# Refining a minibinder against a Leptospira acetyltransferase

The target is an acetyltransferase (GNAT) domain protein from Leptospira.

Target sequence: MVFRQRVPSSFRLDVDTDLWLDCVQLKDLDGPWLSWLVDFNIIKWLEGPRMHIYNQKDLNEYWQKMESSETDLLLAIRFQGNHVGNITLTSISKFHLHATVGILLGERKIWNRGISRKCLEKVGDWALNPNGLNLVRLQAAAFSENPASVKAFLAAGFEIEGTWRKARCFDNQFYDMIWMARLAKGLL

Starting binder sequence: MTFEEFIKMSEEEQEKFGDLFDEVAEELAKLAEKGEKPKLKKYEKNGRTMYTLTVKVKGKKKKLELSEFFLLFLMRKVAVEKEKMK

A model of the two together, with the target as the first chain:
Amino acid sequence: MVFRQRVPSSFRLDVDTDLWLDCVQLKDLDGPWLSWLVDFNIIKWLEGPRMHIYNQKDLNEYWQKMESSETDLLLAIRFQGNHVGNITLTSISKFHLHATVGILLGERKIWNRGISRKCLEKVGDWALNPNGLNLVRLQAAAFSENPASVKAFLAAGFEIEGTWRKARCFDNQFYDMIWMARLAKGLL
Amino acid sequence: MTFEEFIKMSEEEQEKFGDLFDEVAEELAKLAEKGEKPKLKKYEKNGRTMYTLTVKVKGKKKKLELSEFFLLFLMRKVAVEKEKMK
Repeated sequence: MVFRQRVPSSFRLDVDTDLWLDCVQLKDLDGPWLSWLVDFNIIKWLEGPRMHIYNQKDLNEYWQKMESSETDLLLAIRFQGNHVGNITLTSISKFHLHATVGILLGERKIWNRGISRKCLEKVGDWALNPNGLNLVRLQAAAFSENPASVKAFLAAGFEIEGTWRKARCFDNQFYDMIWMARLAKGLL
Repeated sequence: MTFEEFIKMSEEEQEKFGDLFDEVAEELAKLAEKGEKPKLKKYEKNGRTMYTLTVKVKGKKKKLELSEFFLLFLMRKVAVEKEKMK
């Protein structure tokens, strides 16, 4: 419950002109979100629960789980007033002061505009700040075959820490994961 | 088409595959609403299960060769397309 005190229903992080992060709202469940999750060009490198959302009921259940979670935070990316993607902070630890970051941009027409970098940078600034989540570390993983994701994290202040070889399996093939982290300033 | 084959394609080729995948999903959703089924054949290739899906898209027969991974993902997209029709 501690991090929830820092994310009220009115929570908002301004990122850039017409670009901000806020809480997912009930109306977002009826928007384009489900269509992103069945568009393979959008989610080909996504992990975990999103690969198990098959219909509207699954999406609603996912949202309710995230809304009540004590360790996971789901944020909406808003561009020009539209829901265009999500950022997640998962495995938020109040004891170890770290979390795992994930991002999805569901609207391909806005890719390659620095939006991922800007959003990752801003959420990192907030999460690693005493006035935000007061974390000391954010980690993220990207498939080695997804260099655009690696580049976005590096540009947002993350640094590569290592490669987990053959750490993921799907469609009968094993894939490497590049692990990266960003640390709070002043922790030298 | 397997996931390994897909990720080795150029971005342009991936987009074209995605467009075909979307068109096929729409046609399969229409068939399901009519109570009709596409022609689907299972076979083995290099020790893995593969599927040949035959469906008409804009009056032309299209054959897709899909791994189980892609077939299951296609069925997810068909389900979403059917919900849009309601």

All structures here, and every gain, loss or neutral effect, are computed rather than measured.

## 1. Asp22→Asn

Asp22, in the binder's second helix, has no steady contact with the target. With asparagine there, the variant ranks higher and becomes the working design.

Asn22 has no steady partner either. Elsewhere, binder Phe6 gains target Lys44, and binder Phe69 loses target Phe170. Removing a negative charge may help, but the contacts do not explain the gain.

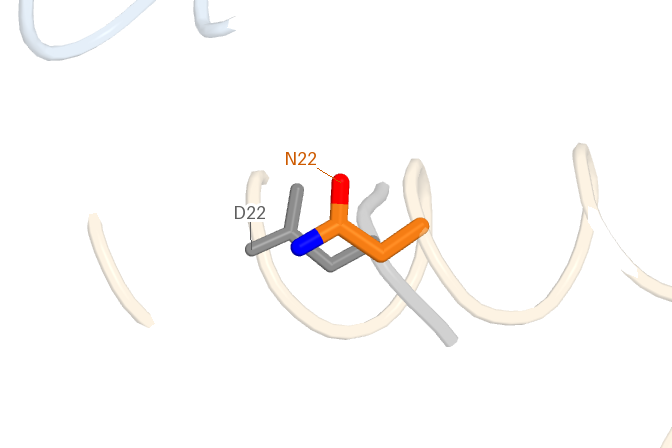
Asp22→Asn, with the old side chain gray and the new one orange; target residues, blue in close-ups, are too distant to appear here. Each close-up shows one of several predicted models, with close polar atoms joined by dashes; the discussion ignores those that don't recur across predictions.

## 2. Arg48→His and Ser67→His

Both binder residues hold target Asp171. Arg48, on the second strand, forms a salt bridge to it and hydrogen bonds to its backbone, also touching target Asn172, while Ser67 adds a hydrogen bond from a loop.

The double change is predicted to be severely damaging and is dropped. The variant cannot be placed reliably on the target. Histidine, shorter than arginine, bulkier than serine and mostly neutral, probably cannot rebuild this network, though the two effects cannot be separated.

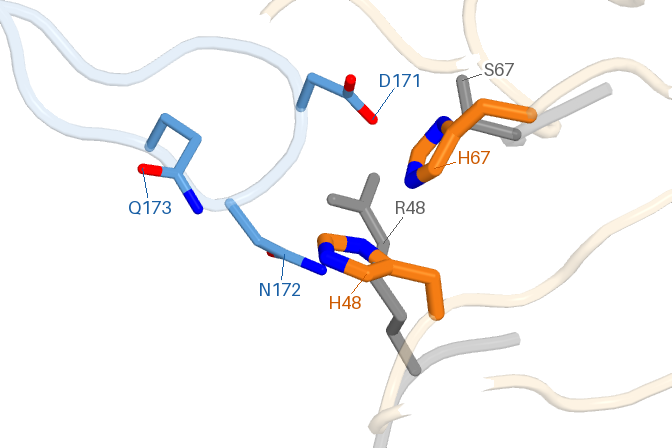
Arg48→His and Ser67→His beside target Asp171, Asn172 and Gln173.

## 3. Ile7→Met

Ile7, in the binder's first helix, lies against target Trp45 and Tyr175. Predicted affinity decreases with methionine, so isoleucine stays.

Met7 keeps Trp45 but loses Tyr175, and a new hydrogen bond from binder Glu4 to target Gln173 does not compensate. A rigid, branched side chain seems to suit these rings better than a flexible one.

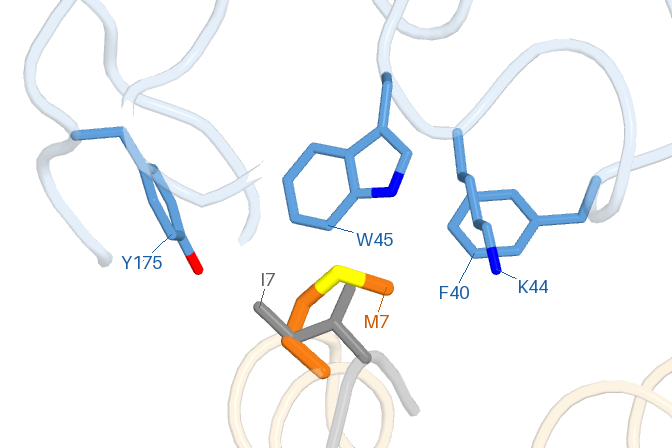
Ile7→Met with target Phe40, Lys44, Trp45 and Tyr175.

## 4. Phe3→Trp

Binder Phe3, also in the first helix, sits among target Phe40, Trp45, Phe170, Asp171 and Tyr175, with a backbone hydrogen bond to Asp171. Tryptophan is predicted to be tolerated, ranking about the same, and the working design is unchanged.

The larger ring retains these contacts and adds target Lys44. Binder Phe21 gains target Phe40 while binder Arg76 loses target Val38, so gains and losses may cancel.

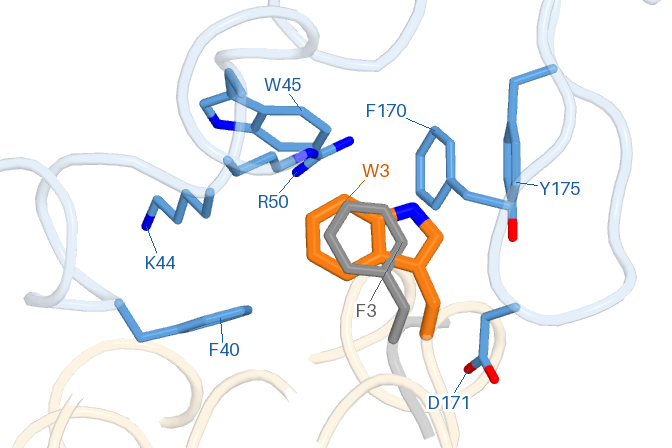
Phe3→Trp among target Phe40, Lys44, Trp45, Phe170, Asp171 and Tyr175.

## 5. Phe70→Met

Phe70, in the binder's third helix, rests on target Phe40. The methionine variant ranks about level with the working design and is not adopted.

Met70 still touches Phe40, and binder Phe69 recovers target Phe170. Hydrophobic contact here apparently does not require a ring.

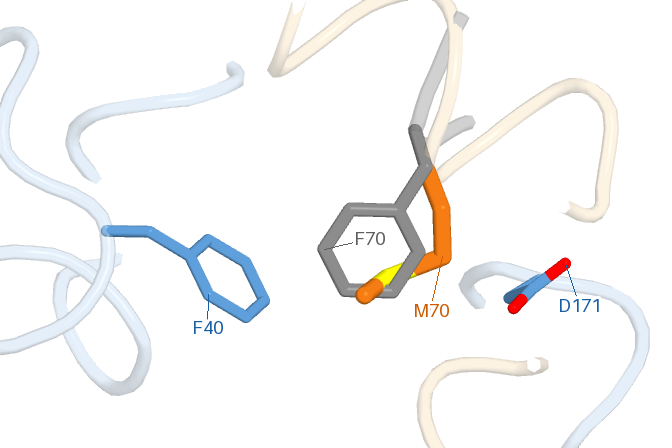
Phe70→Met near target Phe40 and Asp171.

## 6. Phe70→Trp

The same binder phenylalanine, lying against target Phe40, now becomes tryptophan. This change is computed to be unfavorable, and Phe70 remains.

Trp70 also contacts Phe40, so the contacts give no explanation. Since phenylalanine and methionine both fit, the indole may simply be too bulky.

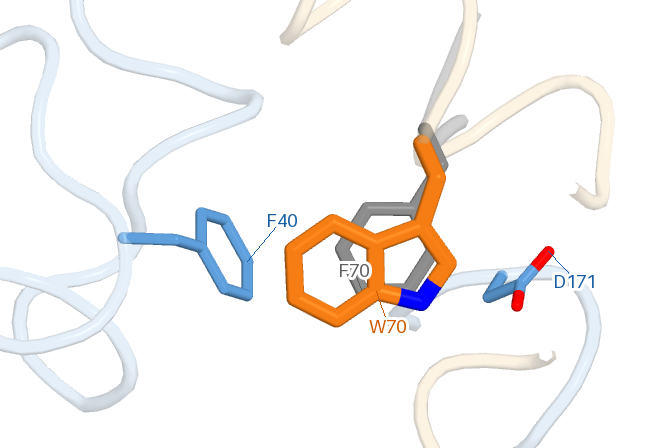
Phe70→Trp near target Phe40 and Asp171.

## 7. Met9→Leu and Lys77→Ile

Met9 lies in a binder loop with no persistent target contact, and Lys77, in the third helix, touches target Val38. Predicted affinity increases greatly, and both changes enter the working design.

Leu9 remains off the interface, whereas Ile77 reaches target Val38, Phe40 and Ile43. Binder Phe17 and Phe21 also close on Phe40, and binder Glu15 gains a backbone hydrogen bond to target Asn41, although binder Phe3, Glu4 and Gln14 give up some contact. Replacing a charged side chain with a branched hydrocarbon at this hydrophobic patch is the likeliest reason, but no variant isolates it from Leu9.

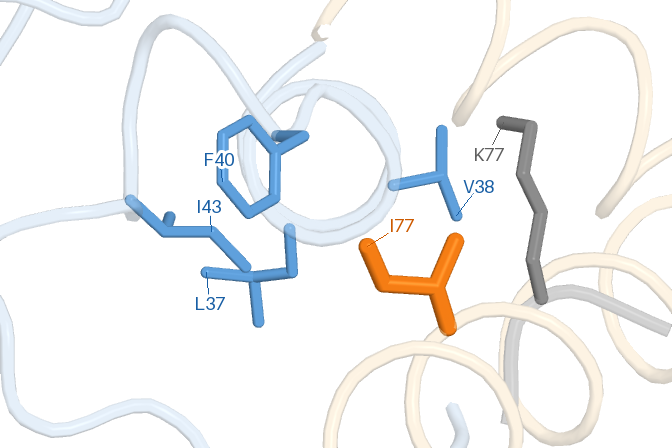
Lys77→Ile with target Leu37, Val38, Phe40 and Ile43.

## 8. Glu15→Asp and Arg76→Val

Binder Glu15, in the second helix, has its backbone hydrogen bond to target Asn41 and a salt bridge to target Arg108. Binder Arg76, in the third, lies along target Pro49 and Tyr54. The variant ranks lower and is set aside.

Asp15 loses both interactions and pairs with target Lys44 instead. Val76 keeps only Tyr54, while binder Leu72 picks up Pro49. Shorter reach at either position could account for the decline.

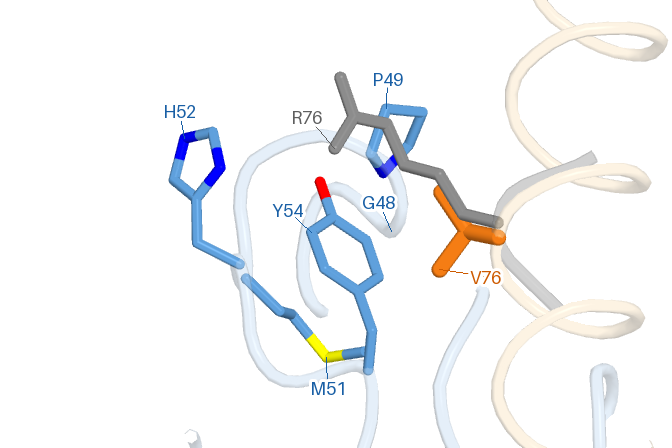
Arg76→Val with target Pro49, Met51, Tyr54 and their neighbors.

## 9. Glu15→Asp and Phe17→Val

Binder Glu15, the partner of target Asn41 and Arg108, now changes alongside Phe17, which meets target Phe40 from the same helix. Predicted affinity is far lower, and neither change is kept.

Asp15 preserves the Arg108 salt bridge but not the Asn41 bond. Val17 has no steady target contact, and binder Ile77 loses target Phe40 and Ile43. This suggests that the Phe17 ring supports the whole cluster around Phe40, although Asp15 may share the blame.

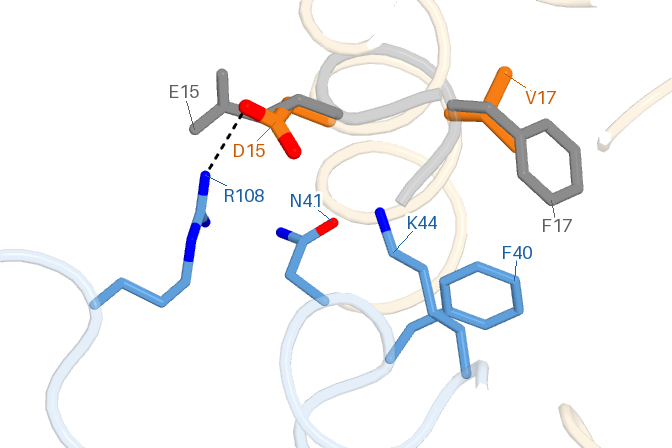
Glu15→Asp and Phe17→Val with target Phe40, Asn41, Lys44 and Arg108.

## 10. Gln14→Ile and Phe17→Ala

In the binder's second helix, Gln14 only grazes target Asn41 and Lys44, while Phe17 contacts target Phe40. Together the changes are computed to be strongly unfavorable, and both are discarded.

Ile14 touches Phe40, Asn41 and Lys44, and even Ala17 reaches Phe40. However, binder Glu15 and Asp19 lose their hydrogen bonds to Asn41, and binder Phe3 leaves target Trp45. The binder appears to settle differently, perhaps to fill the space the ring vacates or to accommodate Ile14.

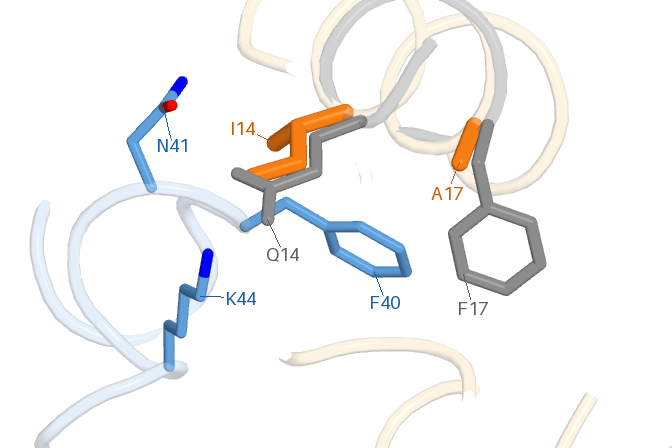
Gln14→Ile and Phe17→Ala with target Phe40, Asn41 and Lys44, the old binder superimposed on the new pose.

## 11. Phe6→Asp

Phe6, in the binder's first helix, leans on target Phe40 and Lys44. With aspartate the variant ranks far lower, so Phe6 is retained.

Asp6 merely brushes target Gln173 and forms no salt bridge with Lys44. Neighboring binder Phe3 loses target Trp45 and Phe170, along with its backbone bond to Asp171. A small charged group is costly to bury beside an aromatic ring, and it probably dislodges this end of the helix.

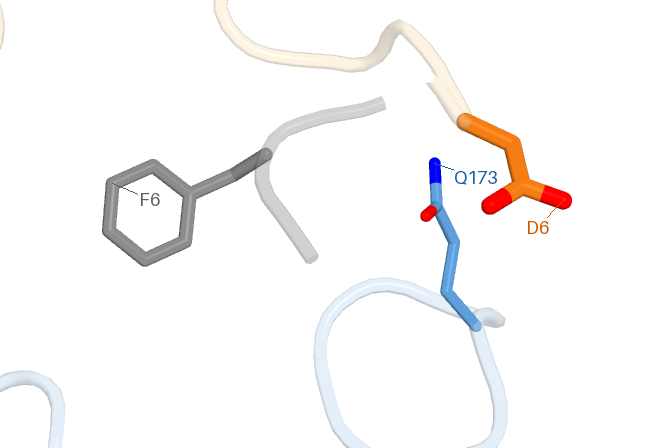
Phe6→Asp with target Gln173, the old binder superimposed on the new pose.

## 12. Phe3→Trp

In the working design, which now carries Leu9 and Ile77, binder Phe3 touches target Trp45, Phe170, Asp171 and Tyr175, but no longer Phe40. Here tryptophan is predicted to be advantageous, and it is carried forward.

Trp3 keeps those partners and the backbone bond to Asp171, and again adds target Lys44. Binder Arg48 gains a salt bridge to Asp171 and binder Phe73 reaches target Met51, while binder Ile7 loses Trp45 and binder Phe69 loses a backbone bond to Asp171. The same change is neutral in variant 4, so its value depends on context. The repacked interface may leave more room for the indole to fill.

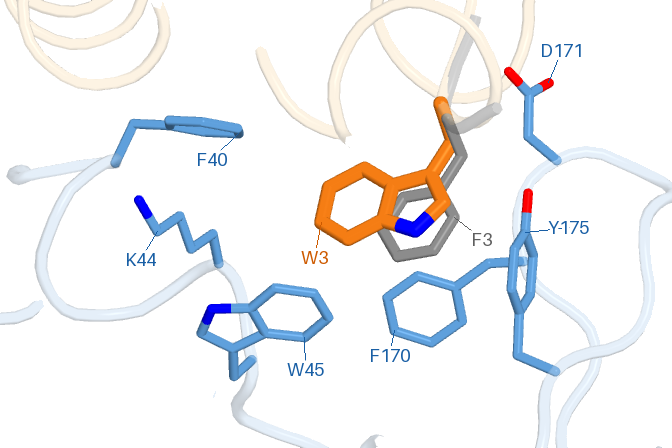
Phe3→Trp with target Phe40, Lys44, Trp45, Phe170, Asp171 and Tyr175.

## 13. Phe69→Leu and Glu83→Leu

At opposite ends of the binder's third helix, Phe69 contacts target Phe170 and Asp171, and Glu83 contacts target Tyr54 and Asn55. Predicted affinity decreases, and the pair is rejected.

Each leucine keeps its predecessor's partners, but the salt bridge from binder Arg48 to Asp171 disappears, as does the contact of binder Phe73 with target Met51. The Phe69 ring may help organize the Asp171 site, though it is never changed alone.

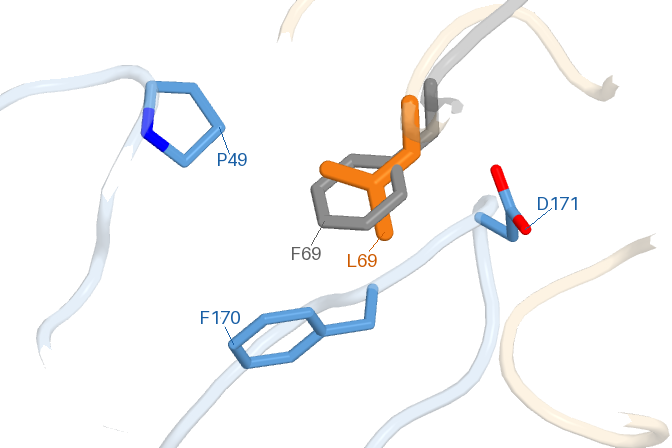
Phe69→Leu with target Pro49, Phe170 and Asp171.

## 14. Lys84→Arg

Binder Lys84, near the end of the third helix, touches target Leu34 and Ser35. Arginine leaves predicted affinity essentially unchanged, and lysine stays.

Arg84 keeps Ser35 and trades Leu34 for target Val38. At this edge of the interface, either long, positive side chain seems adequate.

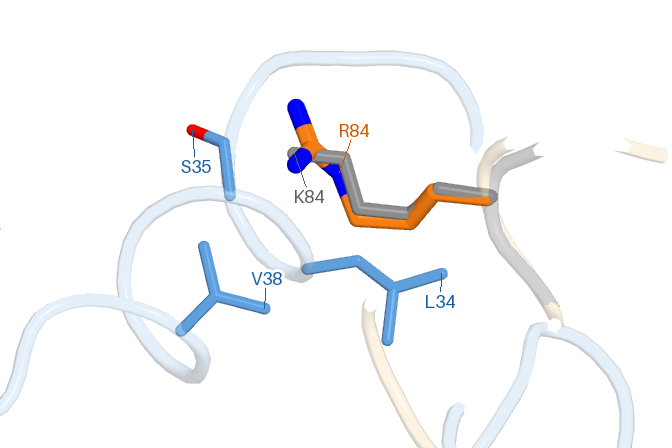
Lys84→Arg with target Leu34, Ser35 and Val38.

## 15. Arg76→Lys

Arg76, midway along the binder's third helix, now lies against target Met51 and Tyr54. Lysine is predicted to be tolerated, with no clear gain, and is not taken up.

Lys76 touches target Pro49 and Tyr54 and hydrogen bonds to the Met51 backbone. Considered with the valine of variant 8, this hints that length and a polar tip matter more than arginine itself.

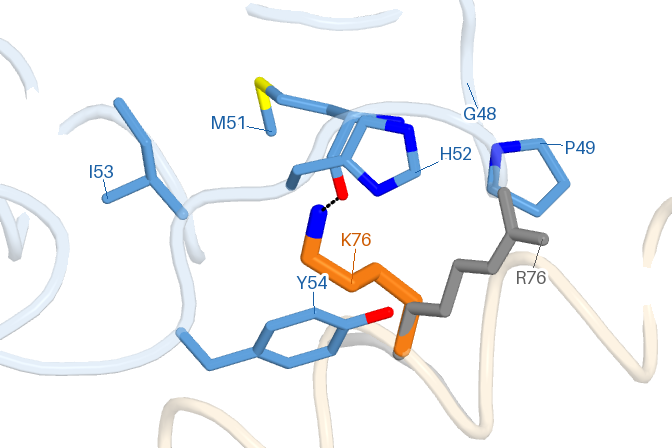
Arg76→Lys with target Pro49, Met51, Tyr54 and adjacent residues.

## 16. Glu83→Val

Binder Glu83, late in the third helix, meets target Tyr54 and Asn55. The valine variant ranks about the same, leaving the working design as it is.

Val83 retains only Asn55. The charge thus appears dispensable, which points toward Phe69→Leu as the cost in variant 13, although valine and leucine need not behave alike.

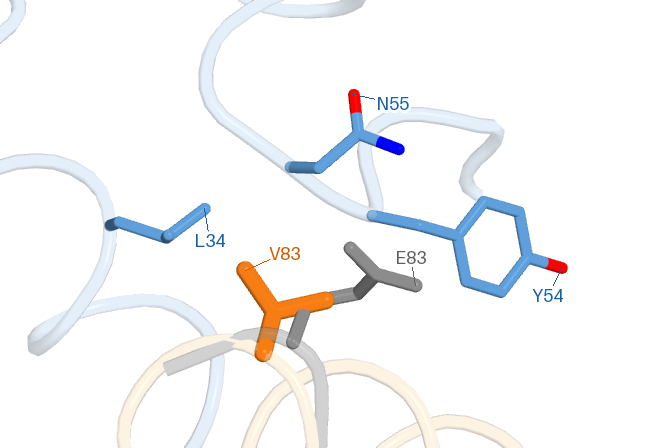
Glu83→Val with target Leu34, Tyr54 and Asn55.

## The final design and what the target favors

The best design is variant 12, which combines Phe3→Trp, Met9→Leu, Asp22→Asn and Lys77→Ile. It ranks far higher than the starting binder, and its interface is predicted with confidence.

Final binder sequence: MTWEEFIKLSEEEQEKFGDLFNEVAEELAKLAEKGEKPKLKKYEKNGRTMYTLTVKVKGKKKKLELSEFFLLFLMRIVAVEKEKMK

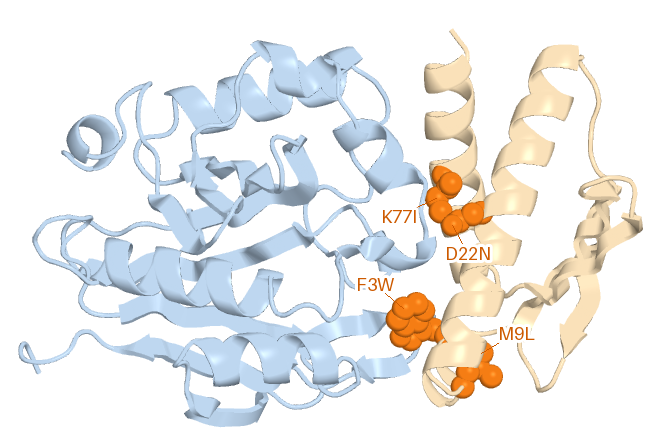
The final complex, with the target pale blue, the binder pale orange and the side chains that differ from the start as orange spheres.

The predictions favor a hydrophobic enclosure around target Phe40, built from binder Phe6, Phe17, Phe21, Phe70, Phe73 and Ile77, the last extending to target Val38 and Ile43. Rings appear preferable at binder positions 6 and 17 and a branched hydrocarbon at 77, while 70 accepts phenylalanine or methionine. The neighboring aromatic patch of target Trp45, Phe170 and Tyr175 is best served by a large ring at binder position 3, isoleucine at 7 and probably phenylalanine at 69.

Polar contacts border these patches. Binder Arg48 and Ser67 hold target Asp171, and binder Glu15 and Asp19 engage target Asn41 and Arg108. In the final model, binder Asn22 hydrogen bonds to target Asp39 and the Phe40 backbone, where a neutral amide plausibly suits better than an acid. Binder positions 76 and 84 take either lysine or arginine, and 83 takes glutamate or valine.

The predictions argue against an acid at binder position 6, methionine at 7 and tryptophan at 70. On the evidence of paired changes, they also disfavor shrinking side chains at 15, 17, 69 or 76, and replacing the partners of target Asp171 with histidines.